Q: What is the target?

A: It is an antibiotic biosynthesis monooxygenase family protein from Desulfobacteraceae, possibly just one domain. The binder is an antibody Fv, and its site is a mostly helical surface with an adjoining loop. Every structure and outcome here is computed, with no binding measurements behind it.

Q: These are the sequences, numbered sequentially along each chain rather than by an antibody scheme.

Target: MPVKVVIKRKFKNPDIPKISQMLVQARTNAMHEQGYISSETLRGCENPNEIVVLSMWEEKKDWDNFKDCSTRRELEAVFAEMLEAPAEAVVYRMGMGAP

Starting design: VH: DVQLQESGPSLVKPSQTLSLTCSVTGDSITNILVSWIRKFPGNRLEYMGFVKYDGEGFYNPSLKSRISITRDTSKNQYYLDLNSVTTEDTATYYCANVYFDYWGQGTLVTVSA VL: DIVLTQSPATLSVTPGNSVSLSCRASQSVGLLVHWYQQKSHESPRLLIKYAKILMSGIPSRFSGSGSGTDFTLSINSVETEDFGMYFCQQVNNLHTTFGGGTKLEIK

Predicted starting complex, target first:
């Protein structure tokens, strides 16, 4: 059952080129993982320093494996220095089907 | 304790295809993506590319028309094919995981007539 | 391609002294630079990720700094096992590139 992961980040300063480079690297790391399908980057209309990444994975376990791997944690540590607060990540199942 | 080991010919003639194998032990390549990197005489390193789990390759644009990276999960191996080689392709060839935190020992390939 | 220029090409040093190795990118790569050591007849060894994150098992005399286009690898009190080649790598995108290397040798 595919899942969608919503990651919301609010950056201290709108250094768009640096933020974009970091998001590209995050996607590159995710692309190296089993079960990665796609991702999409959204920028807040009302608050442009809020960035949301929507990623899609074949199964929740694929995201769980990537979420906690050292490669992701290392890059998340670099993001953390740029953020007003810790990133918010929420996982959703696709559709309204039975569990 | 994942280990990578490159193997293949040490001498290839110009215009031929260079074919190398990266053997993986300690884990299944269903869990490990491998990149190929080469080091020229004079110590210049060049990233060559990798192949995704779905079989799509991402290759250095300078090599894209000549390079193919594939794998065989039943043998736990990745393969590099580089077509139409010239003496400029003489290098030590490495496989490494896509995060570059562990590498094979490297294999020297000389392209000479 | 993003070109990384390392300087100096060769750096001669007496053990115990400190050194700094330079890596410059042809365009901004933010913090997305890794550093490697390669000794003769060995594979590259990852020292530093993302400009300044020291890898587990790497001695604390190694450190990295910089952002944008200008990056530095520093070695405090060079030891004899530190001699060899040092490479930087940009990981700004899938088209990762390496610098030309700096050879650190005994003076």
């Amino acid at each position: 059952m595919p899942v969608k992961v919503v990651i919301k980040r609010k950056f201290k300063n709108p250094d768009i080129p640096k933020i974009s480079q970091m998001l590209v690297q995050a996607r590159t790391n995710a692309m190296h993982e089993q079960g990665y399908i796609s991702s999409e980057t959204l920028r807040g209309c009302e608050n442009p320093n809020e960035i949301v990444v929507l990623s899609m994975w074949e199964e929740k376990k694929d995201w769980d494996n990537f979420k906690d791997c050292s490669t992701r944690r290392e890059l998340e540590a670099v993001f953390a220095e740029m953020l007003e607060a810790p990133a918010e990540a929420v996982v959703y199942r696709m559709g309204m089907g039975a569990p | 304790d994942v280990q990578l080991q490159e193997s293949g010919p040490s001498l290839v003639k110009p215009s031929q295809t260079l074919s190398l194998t990266c053997s993986v032990t300690g884990d299944s390549i269903t869990n490990i993506l491998v990149s190929w990197i080469r080091k020229f005489p004079g110590n210049r390193l060049e990233y060559m590319g990798f192949v995704k789990y779905d079989g799509e390759g991402f290759y250095n644009p300078s090599l894209k028309s000549r390079i193919s990276i594939t794998r065989d999960t039943s043998k736990n191996q990745y393969y590099l094919d580089l077509n139409s080689v010239t003496t400029e392709d003489t290098a030590t060839y490495y496989c490494a995981n896509v995060y570059f935190d562990y590498w094979g020992q490297g294999t020297l390939v000389t392209v000479s007539a | 391609d993003i070109v990384l220029t390392q300087s100096p090409a060769t750096l001669s040093v007496t053990p115990g002294n400190s050194v700094s190795l330079s890596c410059r990118a042809s365009q901004s790569v933010g913090l997305l630079v890794h550093w490697y050591q390669q000794k003769s007849h060995e594979s590259p060894r990852l020292l530093i990720k993302y400009a300044k994150i020291l890898m587990s098992g790497i001695p604390s005399r190694f450190s990295g700094s910089g952002s944008g286009t200008d990056f530095t690898l520093s070695i405090n009190s060079v030891e004899t096992e530190d001699f060899g080649m040092y490479f930087c790598q940009q990981v700004n995108n899938l088209h990762t590139t390496f610098g030309g290397g700096t050879k650190l040798e005994i003076k």

Which target residues form the site?

A: Helical residues from Lys18 to His32 and from Thr71 to Met82, plus loop residues Glu33 and Gln34. Each variant is compared with the baseline, the best design so far.

Q: Light-chain Asn92, in CDR-L3, rests against target Gln21. What does Asn92Leu do?

A: It ranks lower, and no reliable pose emerges. A larger, nonpolar side chain may fit poorly beside this glutamine.

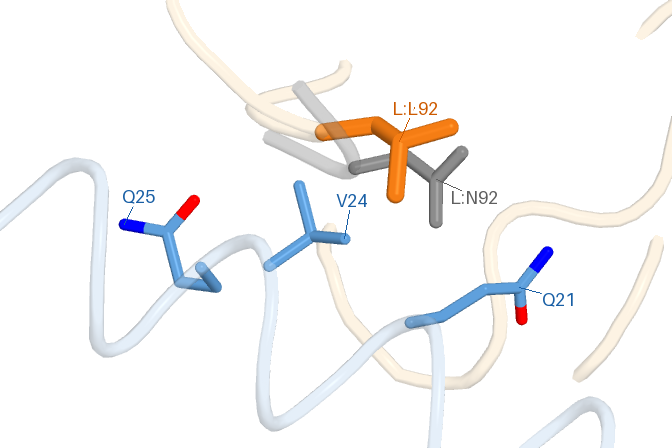
Light-chain Asn92Leu near target Gln21, Val24 and Gln25, with the old side chain gray, the new one orange and target residues blue. Dashes in these pictures mark polar contacts in a single prediction; the description keeps to bonds found in a majority of the models.

Q: In CDR-L2, light-chain Lys52 forms a salt bridge with target Glu81. What about Lys52His?

A: The ranking is about level, so the baseline keeps lysine. Histidine hydrogen-bonds to Glu81, suggesting that a polar partner can serve without a full charge.

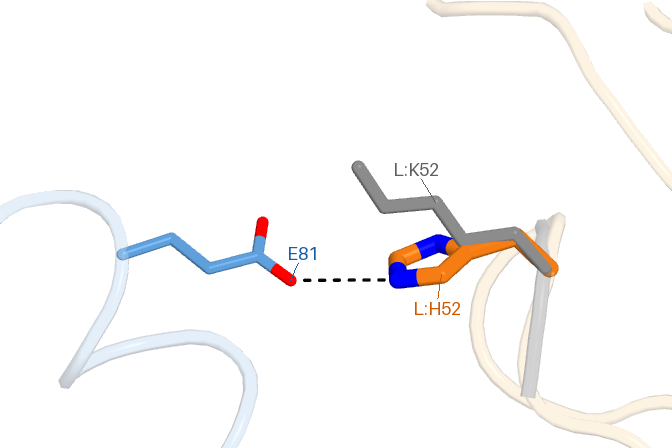
Light-chain Lys52His beside target Glu81.

Q: Light-chain Tyr50, also in CDR-L2, lies against target Gln25, Glu74, Leu75 and Val78 and hydrogen-bonds to Asn29. How does Tyr50Phe fare?

A: It is expected to be a far weaker binder, and its placement is uncertain. Only the hydroxyl is removed, so its hydrogen bonding probably matters greatly.

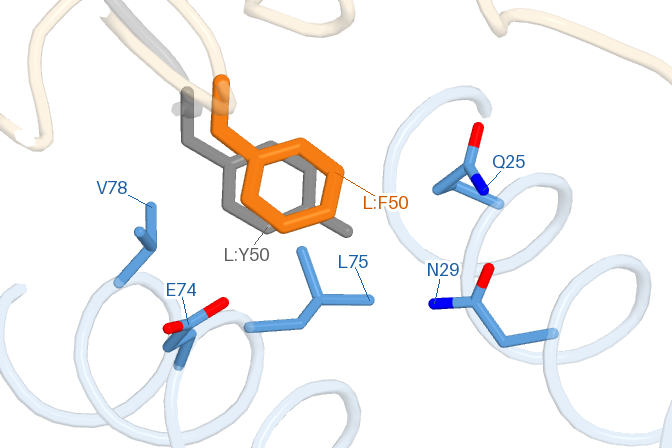
Light-chain Tyr50Phe among target Gln25, Asn29, Glu74, Leu75 and Val78.

Q: And Ile53Phe in the same light-chain loop, where isoleucine touches target Glu74?

A: That ranks lower, without a dependable pose. The ring may be too bulky for the space against the helix.

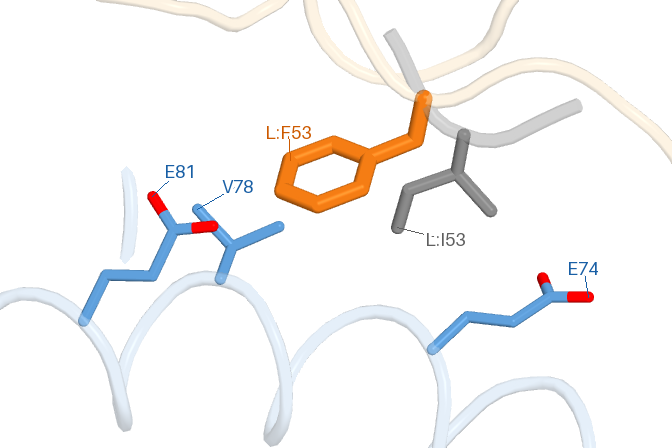
Light-chain Ile53Phe near target Glu74, Val78 and Glu81.

Q: Back at light-chain Asn92, against target Gln21, what does Asn92Ser give?

A: It ranks higher and becomes the baseline. Serine keeps the Gln21 contact. Light-chain Leu32 now reaches target Met22 and light-chain Tyr50 gains a hydrogen bond to Gln25, though the backbone of light-chain Gly30 loses its bond to Gln21. Given the leucine result, a small polar residue seems to let its neighbors settle better.

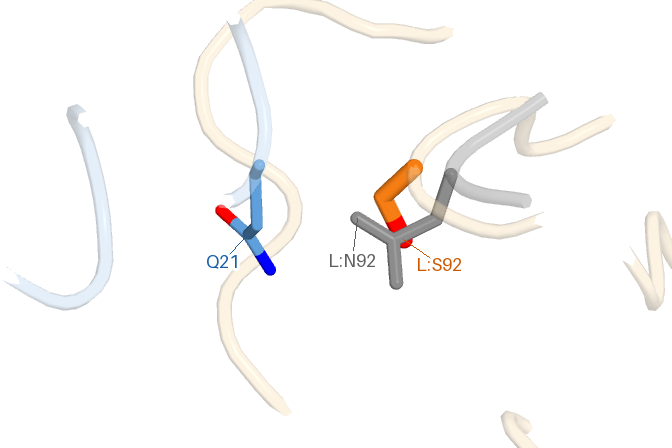
Light-chain Asn92Ser beside target Gln21.

Q: Light-chain Tyr50 now hydrogen-bonds to both target Gln25 and Asn29 while keeping its packing. What happens with Tyr50Arg?

A: This variant ranks far lower and cannot be placed with confidence. Arginine can donate hydrogen bonds, but probably cannot replace the ring against Leu75 and Val78.

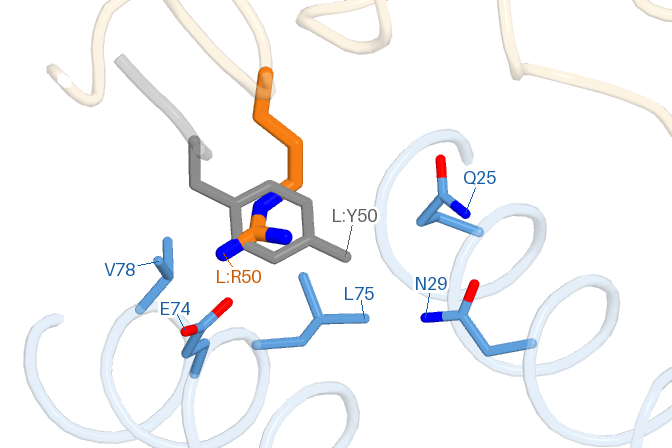
Light-chain Tyr50Arg among target Gln25, Asn29, Glu74, Leu75 and Val78.

Q: Light-chain Val91, in CDR-L3, sits against target Gln25. How does Val91Arg compare?

A: A weaker binder is expected. Arginine only grazes Gln25, light-chain Tyr50 loses both its packing and its hydrogen bond there, and light-chain Leu32 leaves target Met22. The long, charged side chain appears to disrupt the surrounding fit.

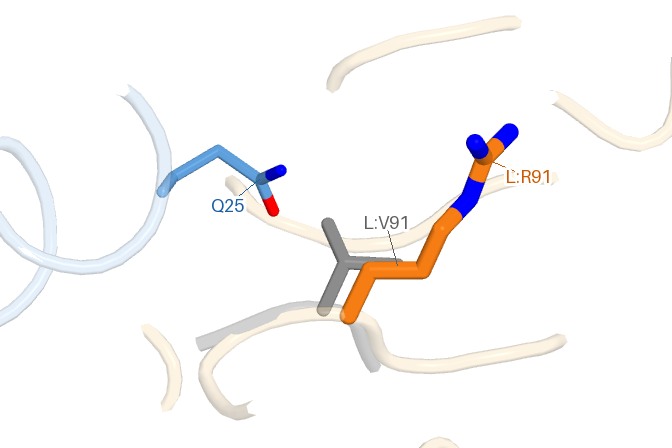
Light-chain Val91Arg beside target Gln25.

Q: In CDR-H3, heavy-chain Val98 contacts target His32. What comes of Val98Gln?

A: It ranks lower. The new residue still touches His32 and adds a hydrogen bond involving backbone, but heavy-chain Tyr99 loses its His32 contact. The extra bond may not repay the disturbed packing or the cost of burying an amide.

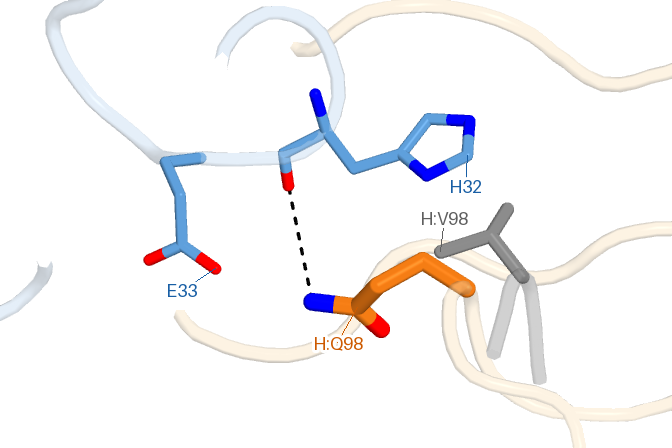
Heavy-chain Val98Gln near target His32 and Glu33.

Q: Light-chain Leu32, in CDR-L1, nestles against target Gln21, Met22 and Gln25. What is the effect of Leu32Val?

A: It is expected to be a weaker binder. Valine touches only Gln25, and light-chain Tyr50 loses its hydrogen bond to that residue. The shorter side chain apparently lacks the reach.

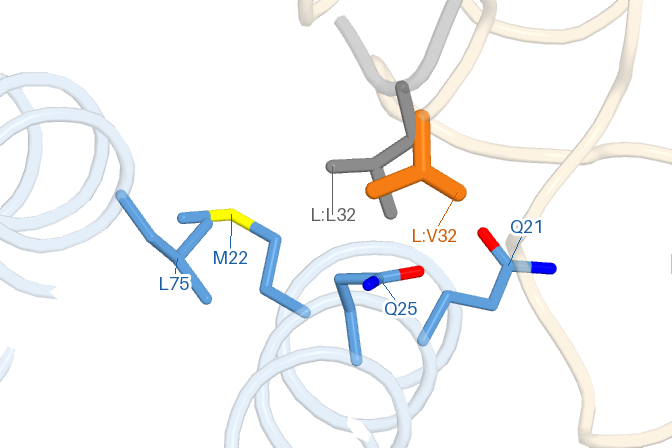
Light-chain Leu32Val near target Gln21, Met22, Gln25 and Leu75.

Q: And Leu32Asn, replacing that same leucine?

A: It ranks far lower, with no trustworthy pose. Asparagine is close to leucine in shape but polar, so the position seems to need hydrophobicity as well as length.

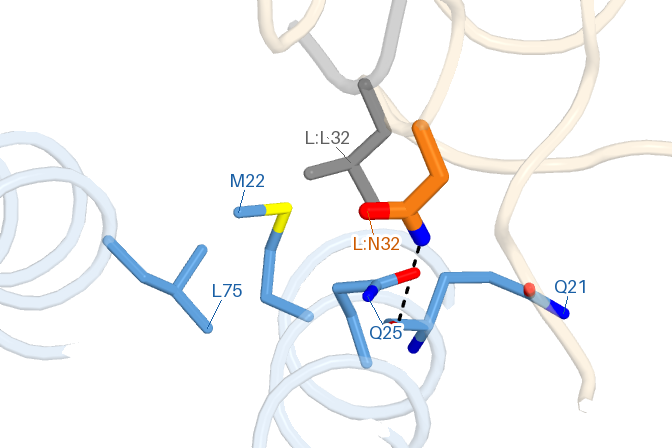
Light-chain Leu32Asn near target Gln21, Met22, Gln25 and Leu75.

Q: Heavy-chain Tyr53, in CDR-H2, lies along target Glu33 and Gln34. What does Tyr53Asp do?

A: A far weaker binder is expected, and the pose is unresolved. Losing the broad ring is a likely cause, and a negative charge near Glu33 could add repulsion.

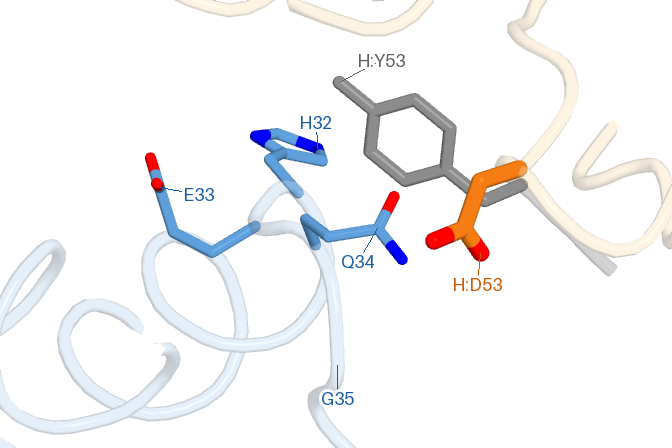
Heavy-chain Tyr53Asp near target His32, Glu33, Gln34 and Gly35.

Q: What about Tyr53Val against that same target loop?

A: It also ranks far lower and yields no convincing placement. Valine is uncharged, so repulsion cannot explain both results. The shared loss of tyrosine's large side chain fits better.

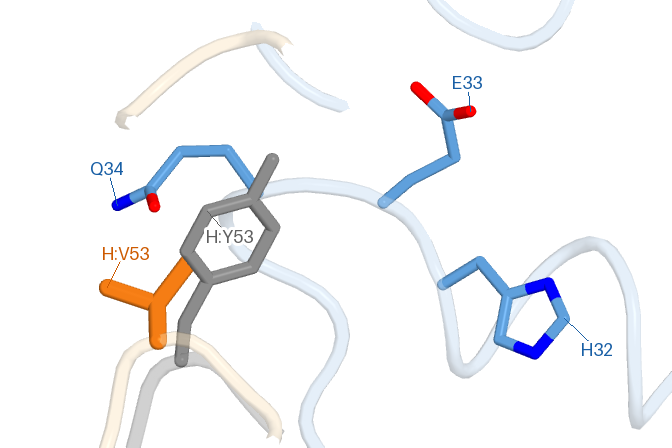
Heavy-chain Tyr53Val near target His32, Glu33 and Gln34.

Q: Returning to light-chain Tyr50, with its packing and its bonds to target Gln25 and Asn29, how does Tyr50Trp fare?

A: It ranks far lower, leaving the pose in doubt. Tryptophan is larger and holds its hydrogen-bond donor elsewhere. Together with phenylalanine and arginine, this suggests the site needs both tyrosine's shape and its hydroxyl.

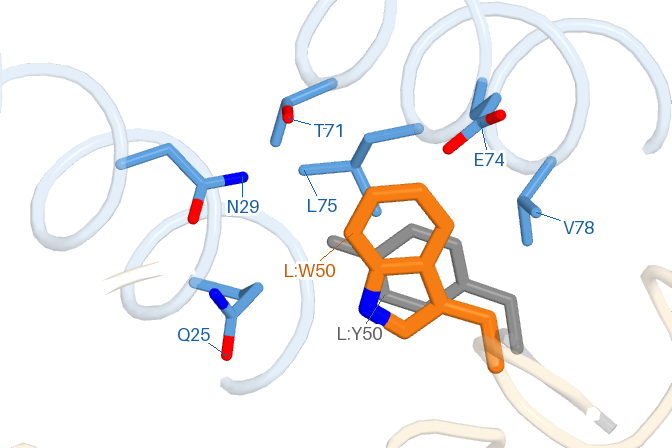
Light-chain Tyr50Trp among target Gln25, Asn29, Thr71, Glu74, Leu75 and Val78.

Q: Heavy-chain Phe50, in CDR-H2, presses on target His32. What follows from Phe50Gln?

A: The variant is expected to be a far weaker binder, with no firm pose. A flexible amide is probably a poor substitute for a rigid aromatic surface against histidine.

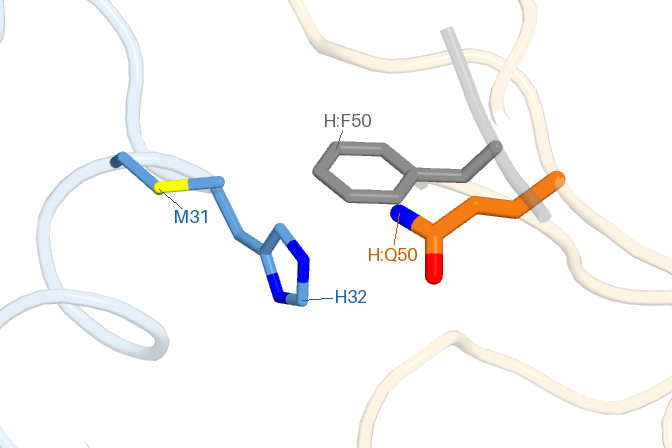
Heavy-chain Phe50Gln near target Met31 and His32.

Q: Heavy-chain Tyr99, in CDR-H3, touches target Asn29, His32 and Thr71, and hydrogen-bonds to Glu33 and the Asn29 backbone. What does Tyr99Arg do?

A: It ranks higher, and the baseline now carries it alongside light-chain Asn92Ser. Arginine forms a salt bridge with Glu33, and both touches and hydrogen-bonds to Thr71. The charge pairing plausibly outweighs the lost Asn29 and His32 contacts.

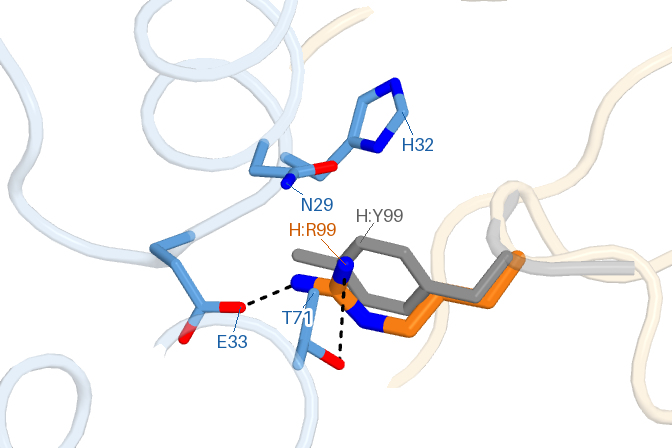
Heavy-chain Tyr99Arg among target Asn29, His32, Glu33 and Thr71.

Q: Light-chain Asn93, in CDR-L3, just brushes target Val24. How about Asn93Gly?

A: The ranking is essentially unchanged, and asparagine stays. Glycine skims Val24, Gln25 and Thr28. Light-chain Leu32 and Tyr50 lose, respectively, their packing and hydrogen bond with Gln25, and light-chain Ser92 leaves Gln21. The contacts do not explain why these losses cost so little.

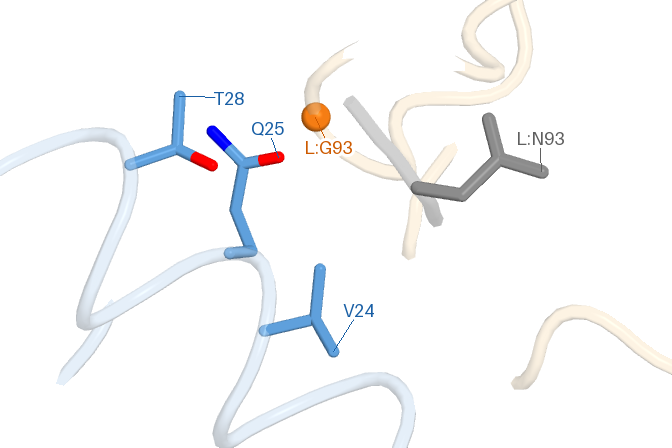
Light-chain Asn93Gly near target Val24, Gln25 and Thr28.

Q: Light-chain Gly30, in CDR-L1, makes only glancing contact with target Gln21. What does Gly30Phe do?

A: It is expected to be a stronger binder and joins the baseline. The ring settles against target Lys18, Met22, Val78 and Met82, while light-chain Leu32 gives up Gln25. The gain probably comes from covering a largely hydrophobic patch that glycine cannot reach.

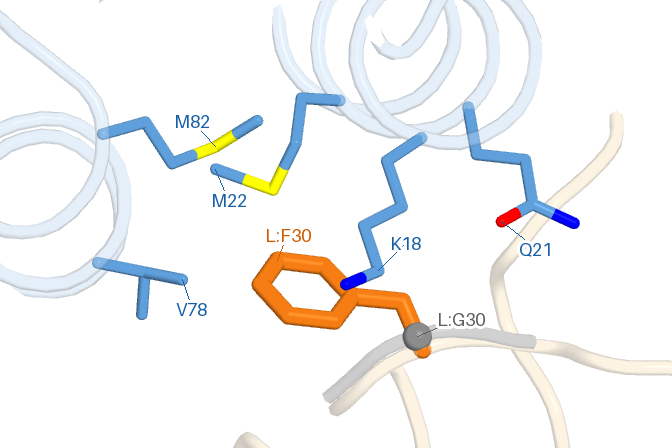
Light-chain Gly30Phe among target Lys18, Gln21, Met22, Val78 and Met82.

Q: Which design is best overall?

A: The one combining light-chain Asn92Ser and Gly30Phe with heavy-chain Tyr99Arg. It ranks far higher than the start, and its interface is predicted with confidence.

Final design: VH: DVQLQESGPSLVKPSQTLSLTCSVTGDSITNILVSWIRKFPGNRLEYMGFVKYDGEGFYNPSLKSRISITRDTSKNQYYLDLNSVTTEDTATYYCANVRFDYWGQGTLVTVSA VL: DIVLTQSPATLSVTPGNSVSLSCRASQSVFLLVHWYQQKSHESPRLLIKYAKILMSGIPSRFSGSGSGTDFTLSINSVETEDFGMYFCQQVSNLHTTFGGGTKLEIK

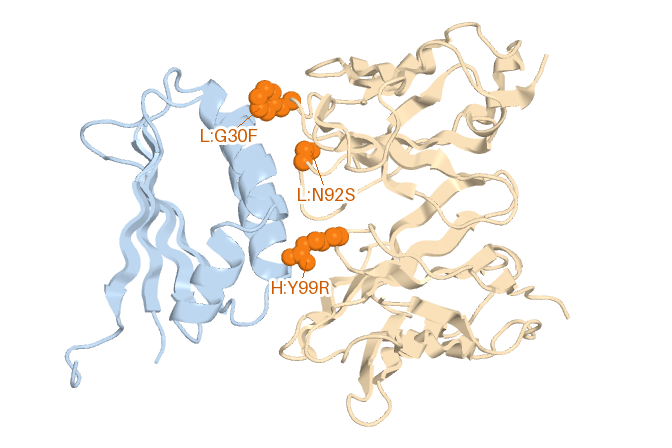
The whole final complex, with the target pale blue, the binder pale orange and side chains that differ from the start as orange spheres.

Q: What does this target want from a binder?

A: On the light chain, the predictions favor Tyr50 packed between the helices and hydrogen-bonded to target Gln25 and Asn29. They favor Phe30 over the target's Met22, Val78 and Met82, with Leu32 against its Gln21 and Met22. Light-chain Val91, Ser92 and Ile53 do better than the larger residues tried there, and position 52 accepts lysine or histidine opposite target Glu81.

On the heavy chain, they favor Phe50 and Val98 against target His32, Tyr53 along the Glu33 and Gln34 loop, and a positive Arg99 reaching Glu33 and Thr71.

They argue against replacing light-chain Tyr50, even with another aromatic, stripping the rings from heavy-chain positions 50 and 53, or putting shorter or polar residues at light-chain 32. Added bulk is favored at the uncovered hydrophobic patch, but is best avoided where the fit already appears close.